The target is a globin domain-containing protein from Chloroflexota.

Target sequence: MDKVLLKESFERISRQKEAFAATFYQRLQEKCPHLLPFFANVDIKRQQTSLMATLAVLVRGIEQGDDLSPIFRKLGRVHHERHIRAEHYPDFGSTLMETLAQFDPEWTREHREAWAAALDQCVRGMMESYDPGATVYRVQISGVRTRRDSLPVS

Starting minibinder sequence: MPKYKEEFLKLSSKEQVTFLEALLRKVNIEAKAEILEIIRQFPPEFDLDGIAEVLDEEGYVDVDDEDDVEEFFEEAFDEMREELEAEQ

The predicted pose of the binder on its target:
Amino acid sequence: MDKVLLKESFERISRQKEAFAATFYQRLQEKCPHLLPFFANVDIKRQQTSLMATLAVLVRGIEQGDDLSPIFRKLGRVHHERHIRAEHYPDFGSTLMETLAQFDPEWTREHREAWAAALDQCVRGMMESYDPGATVYRVQISGVRTRRDSLPVS
Amino acid sequence: MPKYKEEFLKLSSKEQVTFLEALLRKVNIEAKAEILEIIRQFPPEFDLDGIAEVLDEEGYVDVDDEDDVEEFFEEAFDEMREELEAEQ
Repeated sequence: MDKVLLKESFERISRQKEAFAATFYQRLQEKCPHLLPFFANVDIKRQQTSLMATLAVLVRGIEQGDDLSPIFRKLGRVHHERHIRAEHYPDFGSTLMETLAQFDPEWTREHREAWAAALDQCVRGMMESYDPGATVYRVQISGVRTRRDSLPVS
Repeated sequence: MPKYKEEFLKLSSKEQVTFLEALLRKVNIEAKAEILEIIRQFPPEFDLDGIAEVLDEEGYVDVDDEDDVEEFFEEAFDEMREELEAEQ
């Protein structure tokens, strides 16, 4: 994964963090309405803030070579308690990737690959921390869509 | 109400996010994990008291010393302001 491309892409997107986060949740609502109940009683501005703060921690942790396992463990436990399952992550991830591409004017295939690897690391960490066997059947968000490698695109 | 809470509530959404990002950069990975969970919790407003307790547990502040807590948050406010000025 190209850590420099990841950091630079996030810095560009962060200049429009309010619009980026709002667009992401709007797109999620339109394309993946089955995910919206997981956010039904959460203030939208808090969801947007949490998204940006989580991405910032992820990107910086990758840049610095930090062990992000404590982050993934906490997020995975929270998602499991809210009945979020492995099958839900591809739609979230694909929606996030589309929004990243929209907001980064310098977006390339290499940026897509860097972000996909970072997000895949996060999903694997969340699933591994709660269900150690789940990484064998992990969901891929590399931007390549196949019937076996992704859930239906909504 | 403590000064840092009043200041936080006056911030725009972009400023609040930038402040929280600055705060997260000042702490270890265990504190980051706990603070991110607090940020996601509902129904209350952002729980800065809960964040201060995490800071205390991780050895960054003494929550019984209001000046210690205020100074820690003020450093994050300063970094937020610097970052926003650099974007202009």

Every structure and binding outcome described here comes from computation, not from experiment.

V17A+I29M+A33Q in the binder is expected to lower affinity for the target sharply. In the starting design, V17 rests against target K17, T49 and M52, while I29 and A33 share the surface around target P70 and I71. The mutant cannot be placed reliably, so its contacts are unknown. Glutamine may be too large and polar for the space alanine occupies, but no single swap can be blamed. The starting design remains the incumbent.

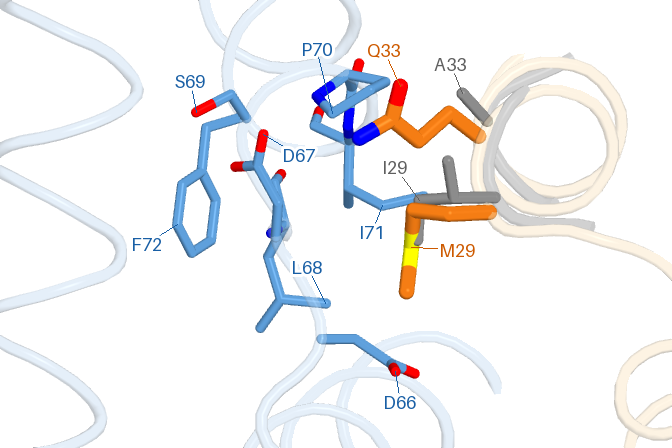
I29M and A33Q are overlaid on the earlier pose near target L68, P70 and I71, with old side chains gray, new ones orange and target residues blue. These views use one predicted model apiece and draw its polar contacts as dashes; some don't hold up in repeat predictions, and the text doesn't count them.

Against the incumbent, P44L is predicted to make a poorer binder. The loop residue P44 forms a backbone hydrogen bond with target R46, which leucine only grazes. Proline restricts the backbone, and its rigidity may hold the loop in position for that bond. The swap is dropped.

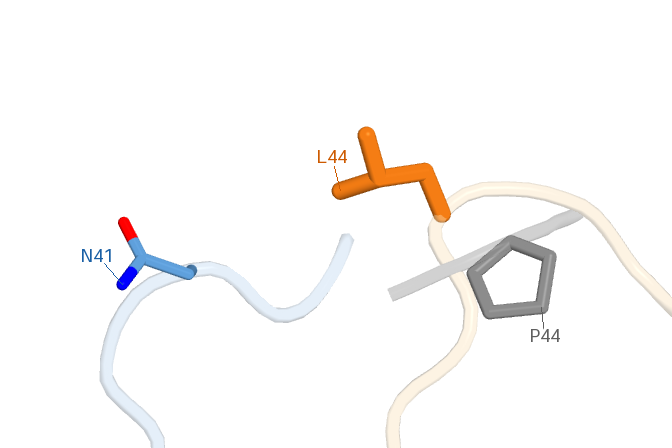
P44L is shown near target N41, with the old binder overlaid on the new pose.

The thing to know about K14R+L20E+E21D is that it greatly weakens the modelled interaction. In the incumbent's second helix, K14 lies against target K17 and E18, L20 brushes target T49, and E21 forms a salt bridge with target K17. No dependable complex emerges for the mutant. Putting a charge in place of leucine is the most drastic chemical change, though its effect is not isolated. None of the swaps is kept.

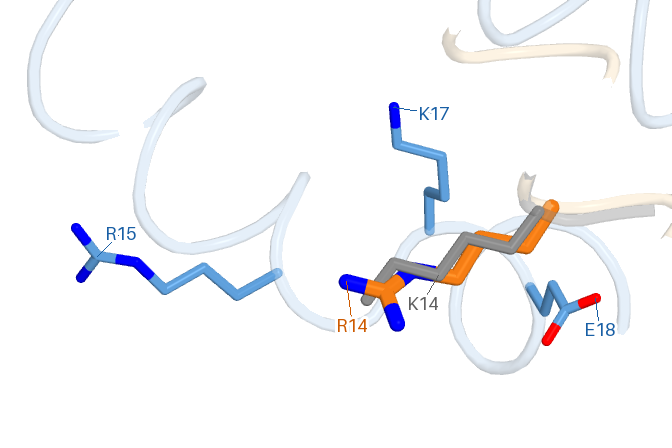
K14R is overlaid on the earlier pose beside target R15, K17 and E18.

For binding to the target, R40E is predicted to be beneficial. Arginine and glutamate at this site in the third helix both hydrogen-bond to target S50 and touch target L75. Elsewhere, binder K32 leaves target V57 and binder E45 loses its backbone bond to target R46, so the contacts do not explain the gain. Charge may: with target R46 and R82 nearby, removing a positive side chain could relieve repulsion. This mutant becomes the incumbent.

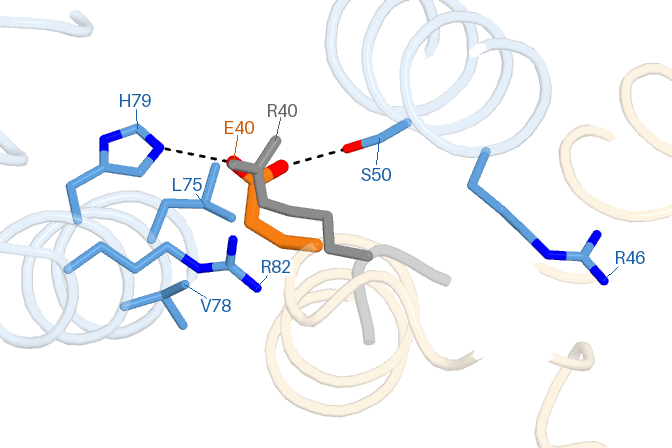
R40E is shown among target R46, S50, L75, V78, H79 and R82.

Relative to the incumbent, V17N+L20F+R25K seems, in the model, to disfavor complex formation strongly. N17 gives up valine's contact with target M52 but hydrogen-bonds to target K17 and the backbone of T49. F20 settles against target T49, and K25 still touches target R60. These contacts offer no clear reason for so large a loss, although an amide must shed water to enter an interface, and new hydrogen bonds need not repay that cost. The mutant is set aside.

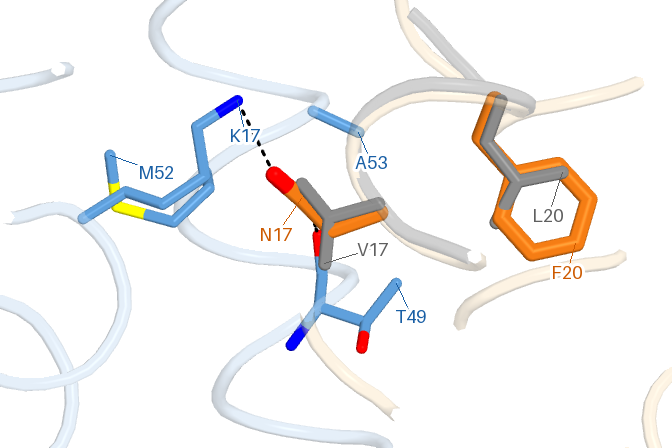
V17N and L20F are shown beside target K17, T49, M52 and A53.

Predicted engagement of the target falls steeply with E21Q+E34D+L36Y. The incumbent's E21 and E34 pair with target K17 and K74, respectively, and its L36 sits on target A53 and V57. The mutant has no trustworthy docked structure. Neutralizing one acid, shortening the other and crowding a nonpolar patch with tyrosine could each contribute. The incumbent stands.

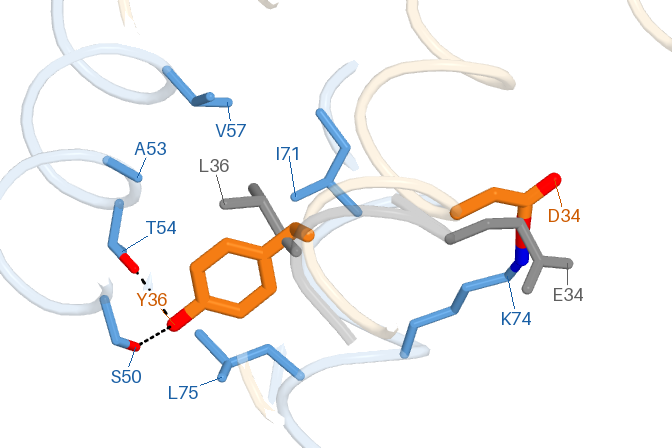
L36Y and E34D are shown with target A53, T54, V57, I71 and K74.

L20N+A33T+F42W is expected to reduce affinity severely. Before the swaps, binder L20 skims target T49, A33 nestles against target P70, I71 and K74, and the loop residue F42 lies among target V42, R46, Q47, S50 and R82. The mutant's placement is too uncertain to interpret. Threonine and tryptophan both add bulk where the fit may already be close, and all three swaps are discarded.

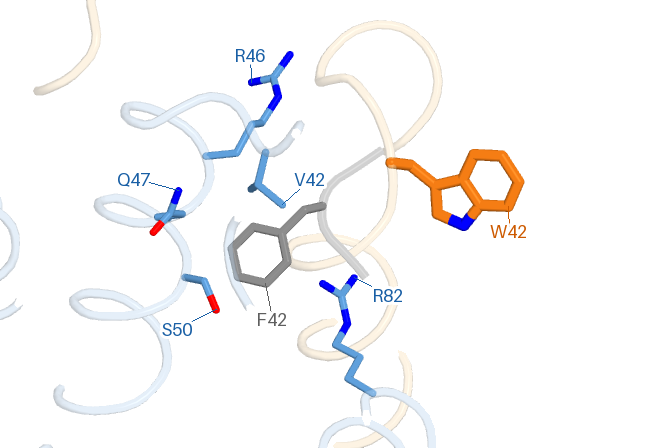
F42W is overlaid on the earlier pose among target V42, R46, Q47, S50 and R82.

Against the incumbent, Q41N is predicted to leave binding essentially unchanged. Q41, at the end of the third helix, makes a backbone hydrogen bond with target R82. The shorter asparagine also hydrogen-bonds to R82 and touches target V78. Either amide appears to suit the site, and Q41 stays.

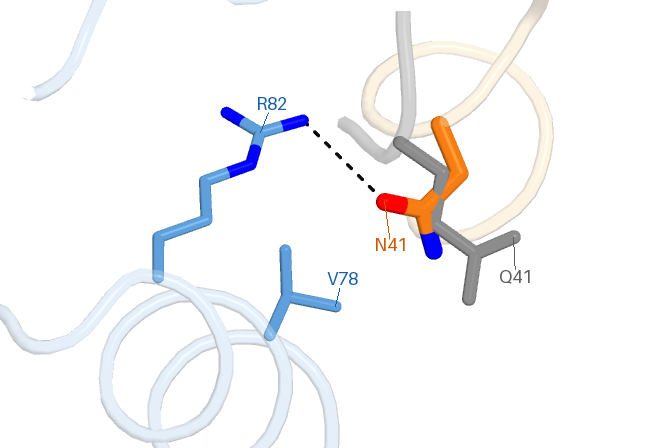
Q41N is shown beside target V78 and R82.

The thing to know about V17A+E40W+E57D is that it strengthens the predicted interaction. W40 trades glutamate's hydrogen bond to target S50 for one to T54, and its broad ring lies against target S50, L75, V78 and H79. Tryptophan suits such a site because it offers both a large nonpolar face and a hydrogen-bond donor. Binder E37 also gains a salt bridge with target R77.

Meanwhile, A17 keeps only target T49 of valine's partners, and binder position 57 has no lasting target contact with either acid. W40 is therefore the likeliest source of the gain, though it is not tested alone. All three swaps pass into the new incumbent, which also suggests that V17A alone does not account for the first mutant's loss.

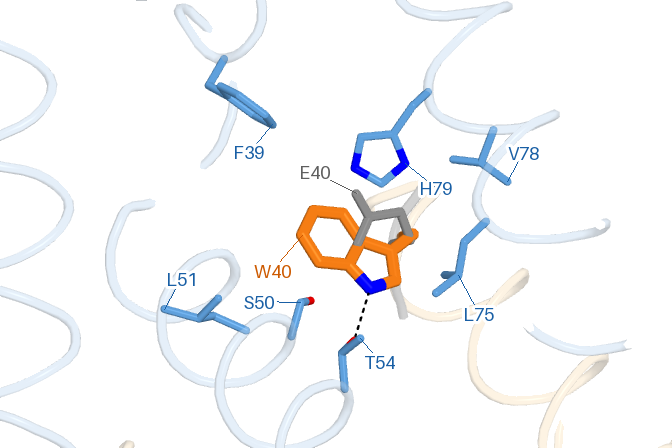
E40W is shown among target S50, T54, L75, V78 and H79.

For binding to the target, E21D is computed to be neutral. The shorter acid still touches target A56, but its salt bridge moves from target K17 to R60. With a basic partner on either side, one pairing can apparently replace the other. This points toward K14R or L20E in the earlier mutant that contained E21D, although the background has since changed. E21 is retained.

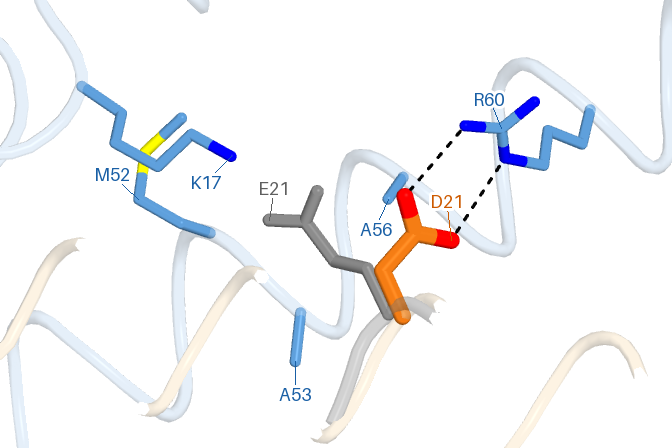
E21D is shown with target K17, A56 and R60.

Relative to the incumbent, K32E is predicted to disfavor complex formation. Binder K32 rests on target I71, whereas glutamate forms a salt bridge with target R60 instead. Neighboring contacts shift too, with binder L36 picking up I71 and binder I29 moving from target D66 to L68. The cause is uncertain, but an exposed ion pair may be worth less than the packing of lysine's long hydrocarbon stem. K32 stays.

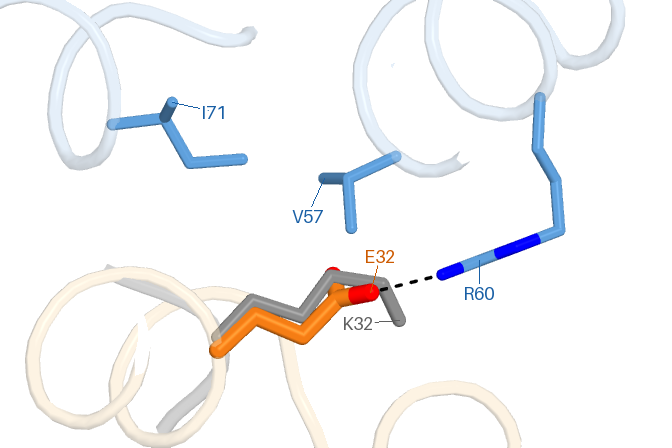
K32E is shown near target V57, R60 and I71.

Modelled engagement of the target holds steady with Q16E+L20M+R25H. Where binder Q16 hardly reaches target T49, E16 hydrogen-bonds to it and forms salt bridges with target K45 and R46. M20 leans on T49, and H25 replaces a like-charge approach to target R60 with a hydrogen bond. Losses may offset these gains: binder A17 leaves T49, F42 leaves target F39, and P43 loses its backbone bond to R46. The incumbent is kept.

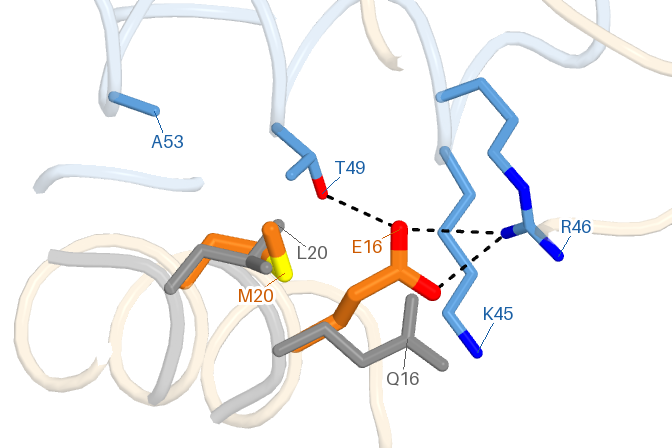
Q16E and L20M are shown beside target K45, R46, T49 and A53.

P43Q is expected to leave affinity about where it is. Glutamine loses proline's backbone hydrogen bond to target R46, but the backbone of binder I39 picks up a bond to the same arginine. That compensation may explain why this proline is more replaceable than P44. The swap is not adopted.

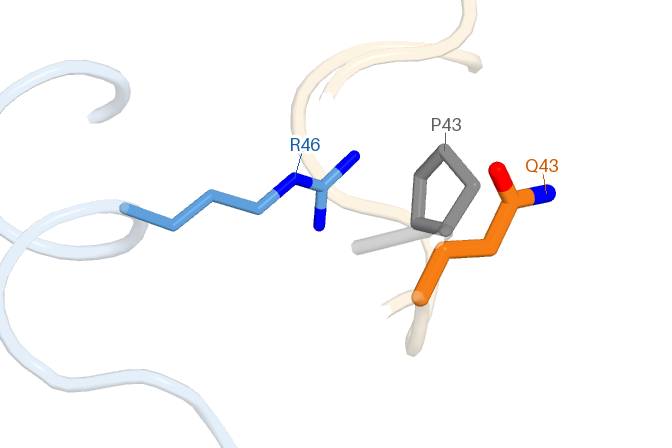
P43Q is shown next to target R46.

Against the incumbent, A33L+L36K+F42N is predicted to make a far poorer binder. The swaps alter the binder's nonpolar contacts at target P70 and I71, at A53 and V57, and around F39 and V42, respectively. No credible binding arrangement is found. Added bulk, a buried charge and a lost aromatic ring are all plausible causes, and the mutant is rejected.

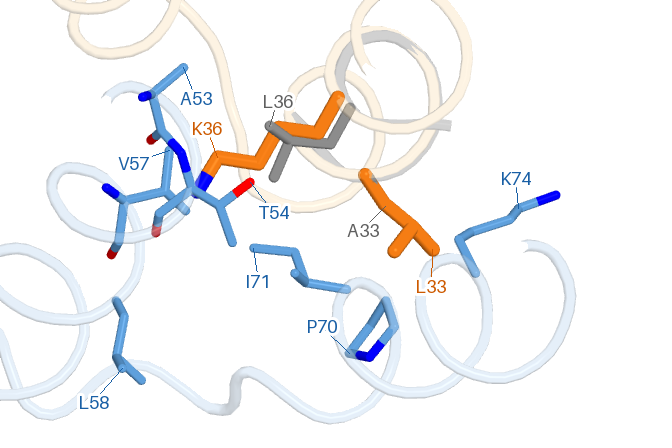
L36K and A33L are overlaid on the earlier pose near target A53, V57, P70, I71 and K74.

The thing to know about F42H is that it leaves the predicted strength of the interaction much the same. Histidine keeps phenylalanine's contacts with target V42, R46 and Q47, loses those with F39 and R82, and hydrogen-bonds to S50. A flat ring of similar size seems sufficient in this partly polar site, with the new bond perhaps making up for lost packing. F42 remains.

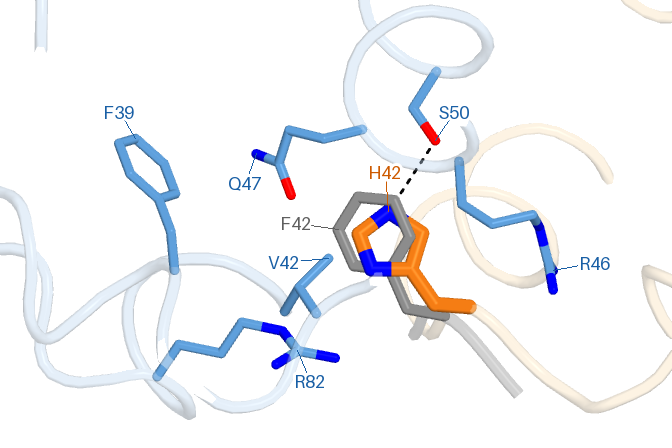
F42H is shown among target F39, V42, R46, Q47, S50 and R82.

For binding to the target, F46E is predicted to be neutral. Binder F46 lies against target R46 and T49, while glutamate makes no persistent contact. Small rearrangements accompany the swap, including a backbone bond from binder I39 to target R46. This loop phenylalanine appears dispensable, but replacing it brings no advantage and the incumbent stands.

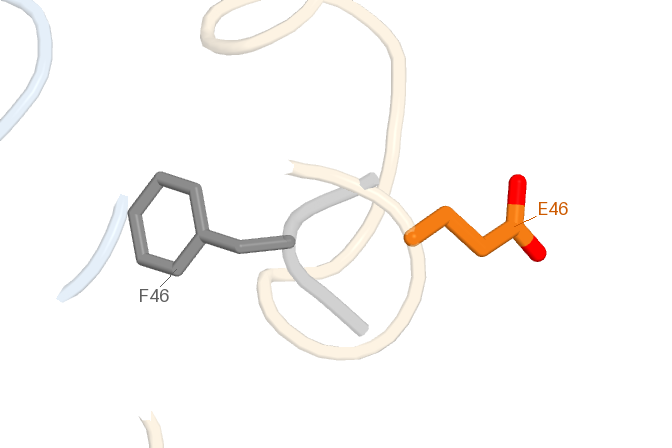
F46E is shown with the old binder overlaid on the new pose and no target residue close enough to draw.

Relative to the incumbent, K14V+W40M+F42K seems to disfavor the computed complex. V14 still touches target K17 and E18 but loses the backbone bond to E18. M40 keeps target L75 and V78 and gains a backbone bond to R82, while giving up S50, H79 and the hydrogen bond to T54. K42 finds no stable partner, perhaps repelled by target R46 and R82. Removing both rings plausibly explains the decline, though the swaps are not separated. None is carried forward.

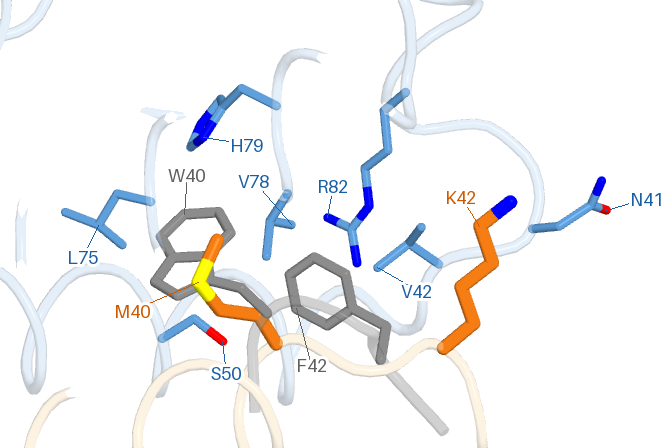
W40M and F42K are shown near target V42, S50, L75, V78, H79 and R82.

Predicted engagement of the target drops markedly with R25W+E37I+F42E. W25 lies against target A56 and R60. I37 still touches target K74 and V78 but cannot form glutamate's salt bridges with K74 and R77. E42 abandons phenylalanine's site and touches only target N41, while binder W40 slips off target V78. Lost charge pairing and lost ring packing probably both contribute. The incumbent is unchanged.

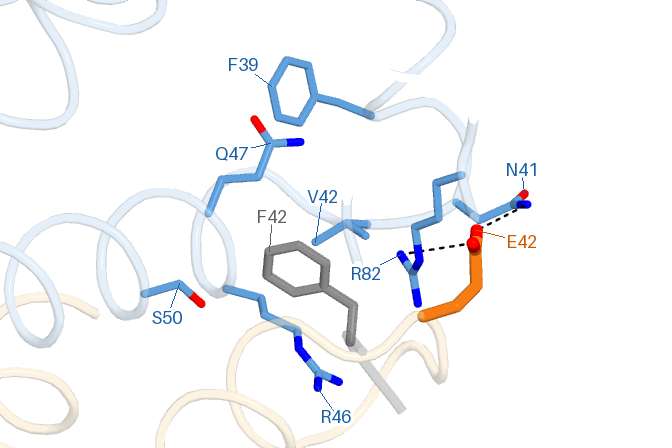
F42E is shown with target F39, N41, V42, R46, Q47, S50 and R82.

The best design overall is the V17A+E40W+E57D mutant, which differs from the start by V17A+R40W+E57D. It is predicted to bind far better than the starting design, with a confidently modelled interface.

Final sequence: MPKYKEEFLKLSSKEQATFLEALLRKVNIEAKAEILEIIWQFPPEFDLDGIAEVLDDEGYVDVDDEDDVEEFFEEAFDEMREELEAEQ

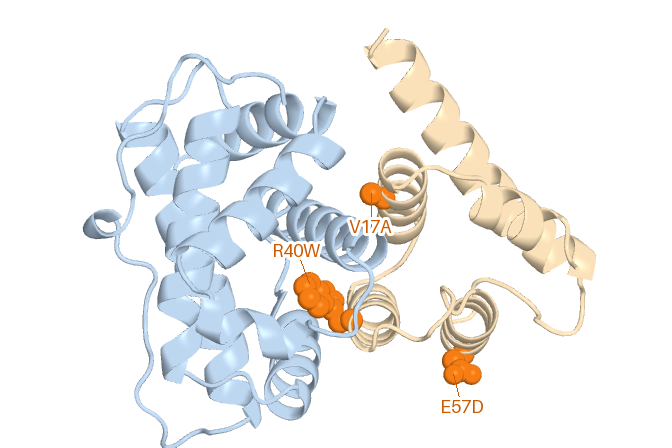
The final complex is shown with the target pale blue, the binder pale orange and the side chains that differ from the start as orange spheres.

The predictions favor an interface built on the binder's third helix and the loop after it. At binder position 40, they prefer glutamate to arginine, and the best design places tryptophan there, against target L75, V78 and H79 and bonded to T54. Position 42 suits a modest ring, phenylalanine or histidine. Proline is preferred to leucine at 44, beside target R46, and lysine to glutamate at 32, against target I71. Binder positions 41, 43 and 46 tolerate the replacements tried.

Mutants with several swaps give less certain guidance. They favor keeping a small A33 against target P70 and I71, a nonpolar L36 on target A53 and V57, and acids at 34 and 37 facing target K74 and, for E37, R77. On the second helix, either acid serves at 21, pairing with target K17 or R60. The predictions argue against enlarging position 33, charging 36 or 42, or giving up packing merely to add a salt bridge.